Designing an antibody Fv against the copper chaperone CopZ

This site on the Bacillus copper chaperone CopZ poses a problem of charge and polarity. Its helices and loops are rich in glutamates, with glycines that leave backbone exposed and few greasy side chains. A binder that covers such groups must replace the hydrogen bonds they make with water.

Target sequence: MNRTTMTVPEMTCDHCEESIKNALLSLDGVAGVSIALQGKTVEVDYNPEQTSESLIKEAIENEGYGIA

Starting Fv: VH: QVQLQESGPGLVAPSQSLSITCTVSGFSLTDRSVNWVRQPPGKGLEWLGMIYTSGRTNYNSALKSRLSISKDNSKSQVFLKMNSLHTDDTARYYCARAEAPSKIYWGQGTTVTVSS VL: DIVLTQSPASLSASVGETVTITCRASGNINKRLAWYQQKQGKSPQLLVYYASYLADGVPSRFSGSGSGTQYSLKINSLQPDDFGSYYCQHNFLAPLTFGGGTKLEIK

Structure prediction before any mutation:
């Protein structure tokens, strides 16, 4: 399992955390998602044989969020 | 404030190539992806593709053999190129950027007419 | 690719009526669906995101619903400003396709 952390500045609404978690957990190879709202960070545990950091970032960007 | 502005050729002959530039301000292309959308006269919206912060792209499957999206982060410009134009490619072309799922910034769009 | 089938393609209604527009996806999009309104000659304006949340400034007479492959936009008590074109778009997996649109005209 690999881990990546990224900053998503526009996580400013009540449902944004749940939306991002649900989007990422629906990807093959994502095992866990942790969000720290005060830092606007998303931490993802994933299987590098099934997905990648770039695909995870693209999923967040497809949702309409930026990545700092 | 966030702005996007499209600049294109206006009139292009069939079989030629289309190049449109989206100039952005108020945000960095290293932080935000940009989408391209077109709308033929009297018809619906068609997603053309997008360029991610990394520079990777995804395209409309029907158009991807003719379509290329690129960017220059330092110039705050995103480029759309389409080869082998048909009259059916006549449309208003938009670039757009999300701030979040709840808020989308659109350019004004630029009209491209493909005619001999 | 996920294809969105929007219906009806056109609709005539009177001020004060309630209308529903539907959007069917060819595969599960997990509520990653937006609705846009477009007035003639203008850029599209976001109404609904994530299937059911209203964008800022959108009147509560608009509501979105659905899950999986079936989604709808409901407009209660139509106002004159509501006439125009409506599009759904998914943002689940690229390509981020649009529906074919619904033109809402005054009867």
């Amino acid at each position: 399992m690999n881990r990546t952390t990224m900053t998503v500045p526009e996580m400013t609404c009540d449902h944004c955390e749940e939306s991002i978690k649900n989007a990422l957990l629906s990807l093959d190879g994502v095992a866990g998602v942790s969000i720290a709202l005060q830092g606007k960070t998303v931490e993802v545990d994933y299987n590098p044989e099934q997905t990648s950091e770039s695909l995870i970032k693209e999923a967040i960007e497809n949702e309409g969020y930026g990545i700092a | 404030q966030v702005q996007l502005q499209e600049s294109g050729p206006g009139l292009v002959a069939p079989s030629q190539s289309l190049s449109i530039t989206c100039t952005v301000s108020g945000f960095s292309l290293t932080d935000r992806s940009v989408n391209w959308v077109r709308q033929p006269p009297g018809k619906g919206l068609e997603w053309l593709g997008m360029i991610y912060t990394s520079g990777r792209t995804n395209y409309n499957s029907a158009l991807k053999s003719r379509l290329s999206i690129s960017k220059d982060n330092s110039k705050s410009q995103v480029f759309l190129k389409m080869n082998s134009l048909h009259t059916d490619d006549t449309a208003r072309y938009y670039c757009a950027r999300a701030e979040a799922p709840s808020k989308i910034y659109w350019g004004q769009g630029t009209t491209v007419t493909v005619s001999s | 690719d996920i294809v969105l089938t929007q219906s009806p393609a056109s609709l005539s209604a009177s001020v004060g009526e309630t209308v529903t527009i539907t959007c069917r996806a060819s595969g599960n999009i997990n509520k990653r669906l937006a609705w846009y309104q477009q007035k003639q000659g203008k850029s599209p304006q976001l109404l609904v995101y994530y299937a059911s949340y209203l964008a800022d400034g959108v009147p509560s007479r608009f509501s979105g619903s659905g899950s999986g492959t079936q989604y709808s936009l409901k407009i209660n008590s139509l106002q004159p400003d509501d006439f125009g074109s409506y599009y759904c778009q998914h943002n689940f997996l690229a390509p981020l396709t649009f529906g074919g649109g619904t033109k809402l005209e005054i009867k």

Every structure and effect described here comes from computation, and none has experimental confirmation. Residues are numbered sequentially along each chain. Each variant is made from, and compared with, the best design so far, called the reference.

1. For the light-chain N91D variant, predicted affinity falls sharply relative to the starting design. Asn91, in CDR-L3, hydrogen-bonds to the backbone of target Asn62 and Glu63, whereas the variant has no reliable pose. Aspartate probably fails because it cannot donate hydrogen bonds and brings negative charge to an acidic surface.

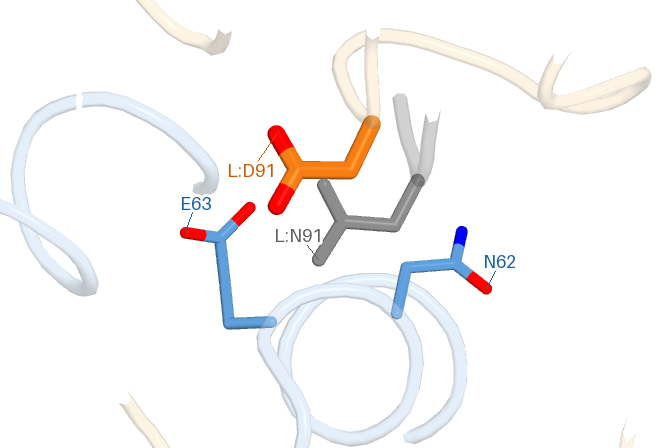
Light-chain N91D beside target Asn62 and Glu63, with the old side chain gray, the new one orange and target residues blue. Each close-up shows one of several predicted models, with close polar atoms joined by dashes; some don't hold up in repeat predictions, and the text doesn't count them.

2. Heavy-chain R56S and P101I with light-chain Y49S are unfavorable for predicted binding. Ser56 gives up the salt bridge to target Glu58, and Ser49 loses the tyrosine's hydrogen bond and packing with target His15. Ile101 reaches target Cys13, His15 and Cys16, but the new contacts apparently do not make up for the losses.

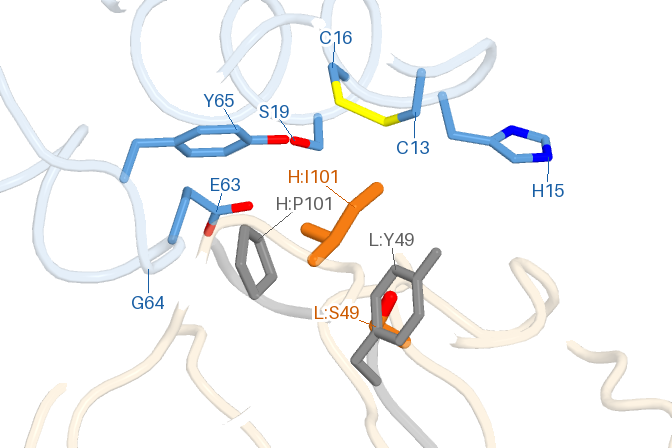
Heavy-chain P101I and light-chain Y49S near target Cys13, His15, Cys16 and Tyr65.

3. With heavy-chain A100K, the binder is predicted to grip the target better. This CDR-H3 position keeps its backbone hydrogen bond to target Gly64, while its packing shifts from target Tyr65 to Glu10. A long, positive side chain plausibly suits that acidic neighbor, although no salt bridge appears. Light-chain Arg32 also gains a hydrogen bond to target Asn22. This variant becomes the reference.

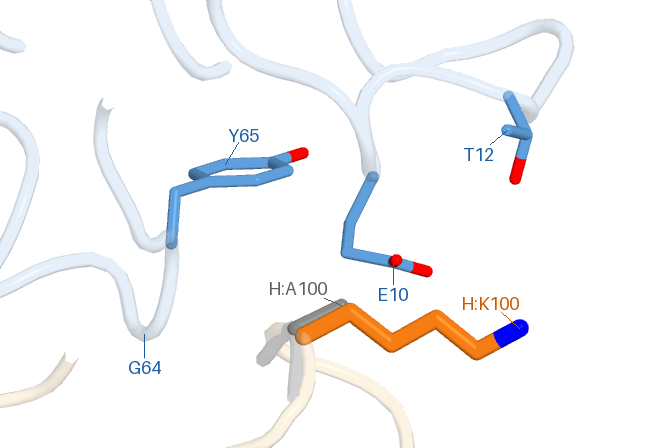
Heavy-chain A100K with target Glu10, Gly64 and Tyr65.

4. For the variant with heavy-chain A98S, E99D and P101S, modelled affinity drops steeply. Ala98 and Pro101 rest against target Gly64 and Tyr65, respectively, but the serines hardly reach them. Asp99 remains near the like charge of target Glu10. Lost packing and a floppier CDR-H3 may both contribute.

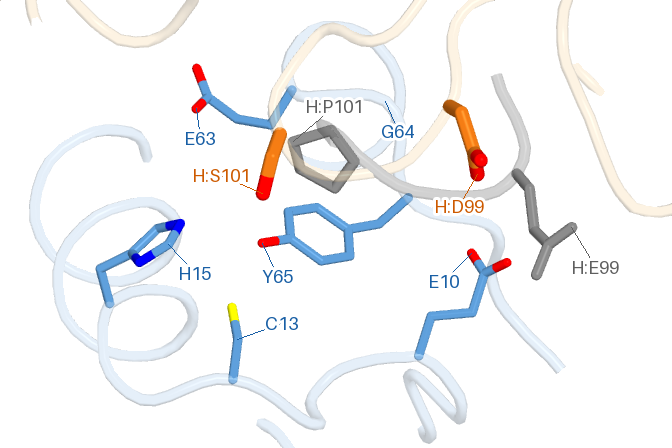
Heavy-chain E99D and P101S near target Glu10, Glu63 and Tyr65.

5. Heavy-chain E99D alone is unfavorable for computed binding. The shorter acid packs against target Glu10 without relieving the charge repulsion, and light-chain Arg32 loses its hydrogen bond to target Asn22. The decline is smaller than in variant 4, suggesting that the serines added to the cost there.

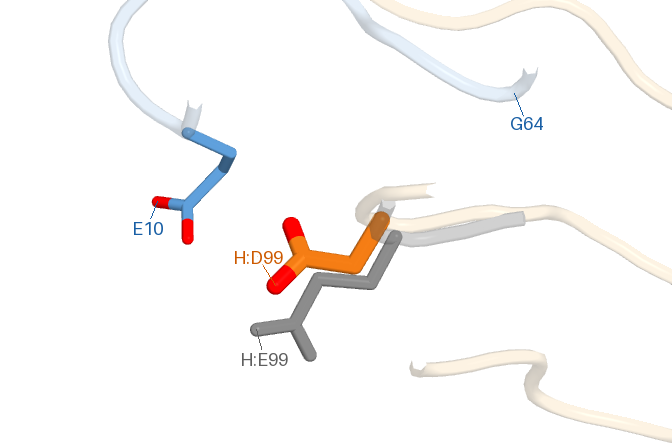
Heavy-chain E99D beside target Glu10 and Gly64.

6. With heavy-chain K100L, the predicted grip weakens. Leucine lies against target Gly64 and Tyr65, but the contact with Glu10 and the backbone hydrogen bond to Gly64 disappear. Hydrophobic bulk seems a poor substitute for a long side chain with a polar tip.

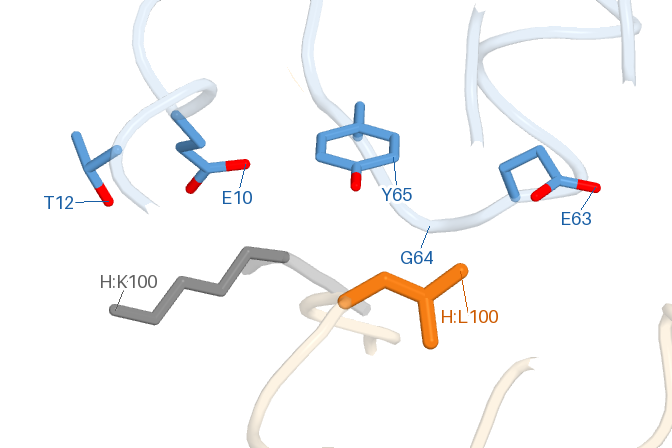
Heavy-chain K100L with target Glu10, Gly64 and Tyr65.

7. For the variant with heavy-chain D31S, T53V and A98Q, expected affinity falls. Ser31 makes a backbone hydrogen bond to target Ile67, and Gln98 packs on target Gly64 as alanine does. Val53 keeps the backbone bond to target Glu61 but lacks threonine's hydroxyl and its hydrogen bond. That loss is a plausible cause, though it is not tested alone.

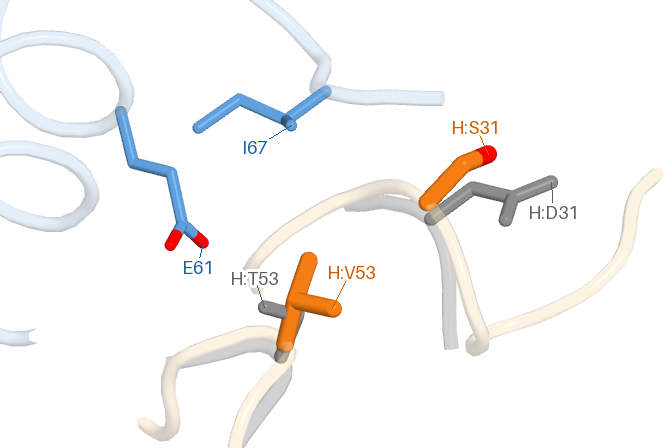
Heavy-chain T53V and D31S beside target Glu61 and Ile67.

8. Heavy-chain P101I with light-chain Y49E and L96P is unfavorable for modelled binding. Ile101 trades packing on target Tyr65 for a backbone hydrogen bond to target Glu63. Glu49 lets go of target His15, and Pro96 loses an already marginal contact with target Asn62. As in variant 2, light-chain Tyr49 and heavy-chain Pro101 are replaced together, so their contributions cannot be separated.

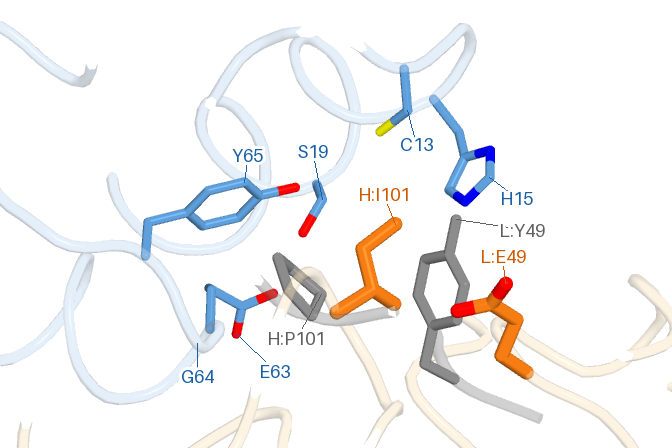
Heavy-chain P101I and light-chain Y49E near target His15, Glu63 and Tyr65.

9. With heavy-chain Y52D and light-chain Y53R and N91L, the binder is predicted to grip far worse. In the reference, Tyr52 lies across target Glu58, Glu61 and Asn62, Tyr53 packs on target His15, and Asn91 bonds to the Asn62 backbone. No dependable pose remains. An acid among glutamates and a leucine unable to donate a side-chain hydrogen bond are both suspects.

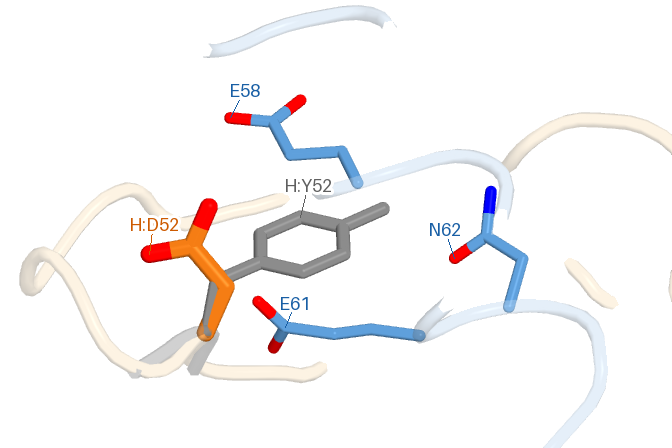
Heavy-chain Y52D laid onto the earlier design's pose, with target Glu58, Glu61 and Asn62.

10. For the variant with heavy-chain R56F and P101Y and light-chain Y53Q, predicted affinity falls a long way. Phe56 forfeits the salt bridge to target Glu58, and Gln53 leaves target His15. Tyr101 reaches His15 and bonds to the target Glu63 backbone, but heavy-chain Arg32, Tyr52 and Ala98 each lose packing. The large ring may be prying its neighbors away.

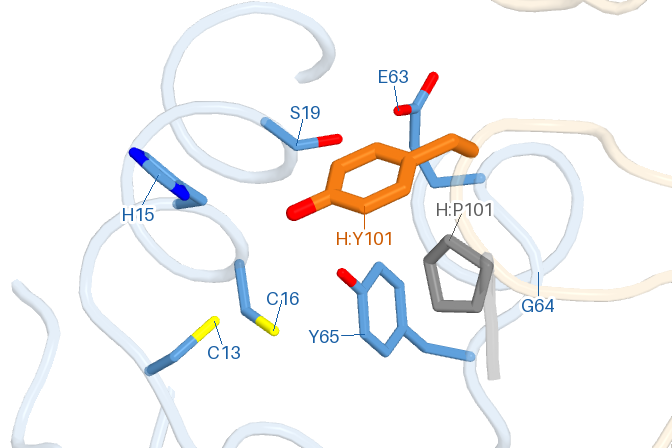
Heavy-chain P101Y near target His15, Glu63 and Tyr65.

11. Heavy-chain S33E is about neutral for predicted binding. Ser33, in CDR-H1, only grazes target Glu61, whereas Glu33 forms a salt bridge with target Lys21 and sits near the like charge of target Glu17. The binder adopts a different pose, so the similar result does not show that the original interface tolerates an acid here. The reference stands.

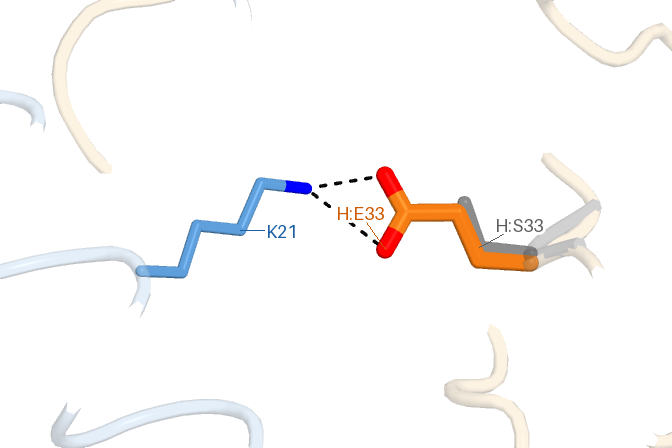
Heavy-chain S33E beside target Lys21, with the old binder laid onto the new pose.

12. With heavy-chain Y52S, the modelled grip is much weaker. Tyr52, in CDR-H2, packs on target Glu58, Glu61 and Asn62 and hydrogen-bonds to Asn62, while serine scarcely reaches Glu61. A hydroxyl is evidently not enough without the ring that positions it and covers the helix.

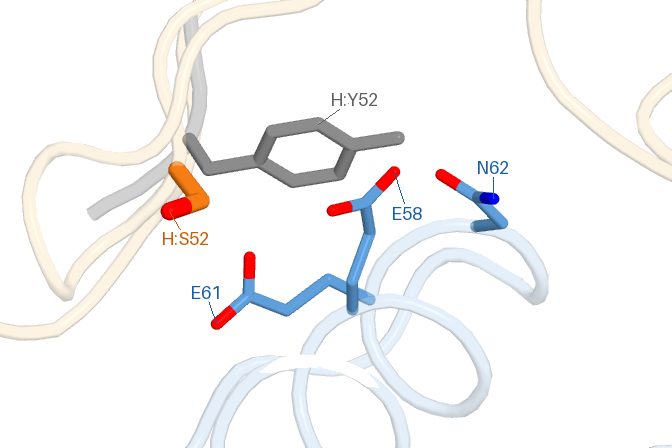
Heavy-chain Y52S facing target Glu58, Glu61 and Asn62.

13. For the heavy-chain Y52K variant, computed affinity falls sharply, and no trustworthy pose emerges. Lysine might seem a natural partner for target Glu58 and Glu61. Taken with the serine result, however, this suggests that the position needs tyrosine's broad, flat shape more than a complementary charge.

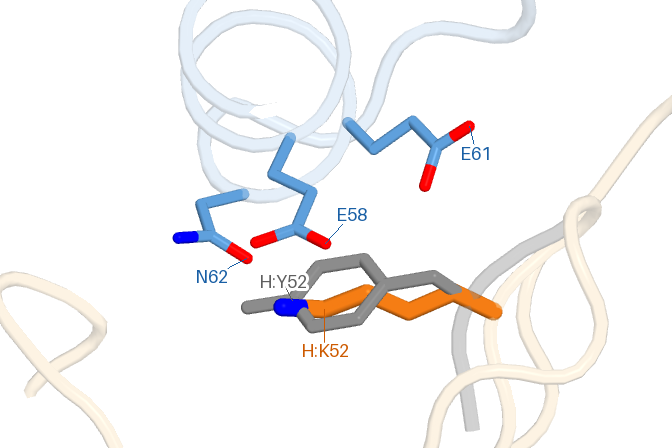
Heavy-chain Y52K with target Glu58, Glu61 and Asn62.

14. Heavy-chain K100Q with light-chain N30S and R32N is roughly neutral for predicted binding. Gln100 keeps the backbone bond to target Gly64, hydrogen-bonds to target Thr12 and packs on target Tyr65. Ser30 gains a backbone hydrogen bond to target Asn22, while Asn32 gives up arginine's bond to Asn22 and its salt bridge to target Glu63. Gains may offset losses, so neither positive charge looks indispensable. The reference is unchanged.

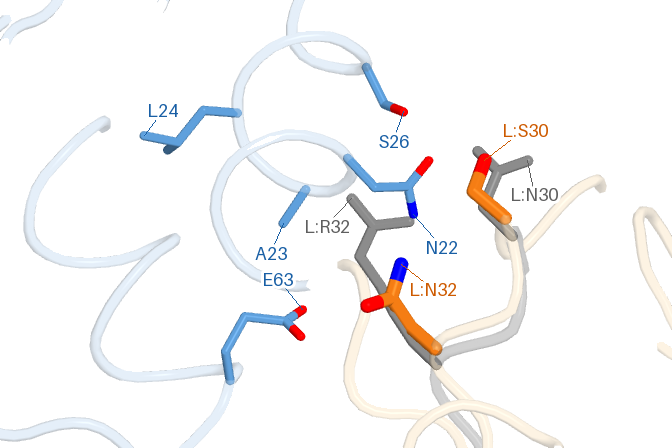
Light-chain R32N and N30S near target Asn22, Ser26 and Glu63.

15. With heavy-chain E99D and light-chain R32S and A94P, the binder is predicted to grip better. Ser32 replaces the salt bridge to target Glu63 with a hydrogen bond, and Pro94 packs on target Asn62, which alanine hardly reaches. Light-chain Lys31 gains a salt bridge to target Glu18, and light-chain Tyr50 a hydrogen bond to target Asn22, perhaps because the bulky arginine is gone. Heavy-chain Lys100 loses its backbone bond to target Gly64, and Asp99 still faces target Glu10. Since E99D alone is unfavorable, the light-chain pair probably supplies the gain, but neither change is isolated. This variant becomes the reference.

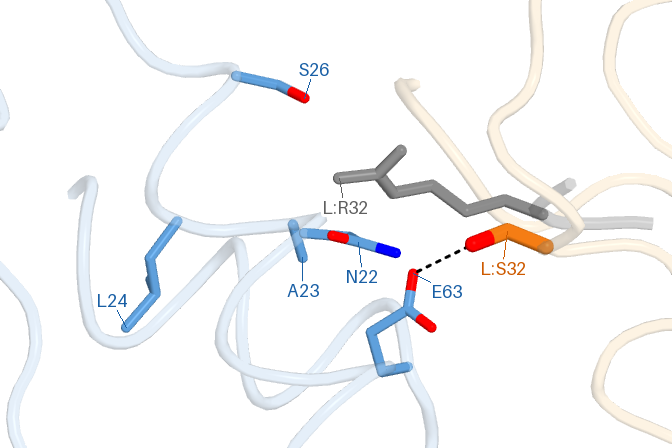
Light-chain R32S near target Asn22, Ala23 and Glu63.

The best design overall is variant 15, carrying heavy-chain E99D and A100K and light-chain R32S and A94P. Its interface is modelled with confidence, and its predicted binding is far better than that of the starting design.

Final Fv: VH: QVQLQESGPGLVAPSQSLSITCTVSGFSLTDRSVNWVRQPPGKGLEWLGMIYTSGRTNYNSALKSRLSISKDNSKSQVFLKMNSLHTDDTARYYCARADKPSKIYWGQGTTVTVSS VL: DIVLTQSPASLSASVGETVTITCRASGNINKSLAWYQQKQGKSPQLLVYYASYLADGVPSRFSGSGSGTQYSLKINSLQPDDFGSYYCQHNFLPPLTFGGGTKLEIK

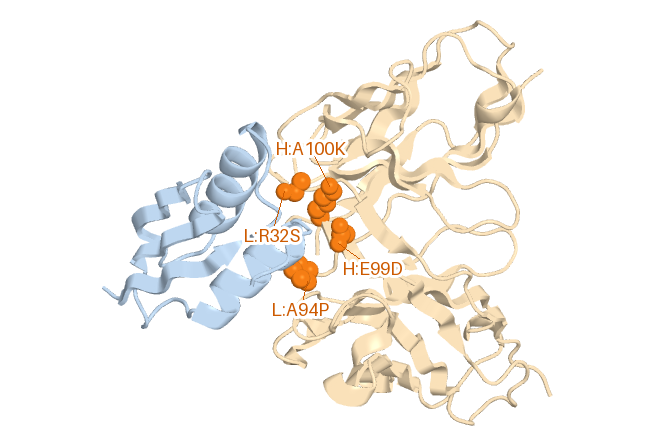
The whole final complex, with the target pale blue, the binder pale orange and side chains that differ from the start as orange spheres.

Against this target, the predictions favor a tyrosine at heavy-chain 52, lying across target Glu58, Glu61 and Asn62, and a neutral hydrogen-bond donor at light-chain 91 for the Asn62 backbone. They also favor a long, polar side chain at heavy-chain 100, with lysine beside target Glu10 the best supported.

Less direct evidence supports keeping heavy-chain Thr53 and Arg56 for target Glu61 and Glu58, compact heavy-chain Ala98 and Pro101 against target Gly64 and Tyr65, and light-chain Tyr49 and Tyr53 around target His15. Heavy-chain Arg32 pairs with target Glu10 but is never varied. A small polar residue at light-chain 32 and proline at light-chain 94 are favored as a combination.

The predictions argue against an acid at light-chain 91, leucine at heavy-chain 100, and giving up the ring at heavy-chain 52. Even on this acidic surface, positive charge appears to help only where the side chain's shape also fits.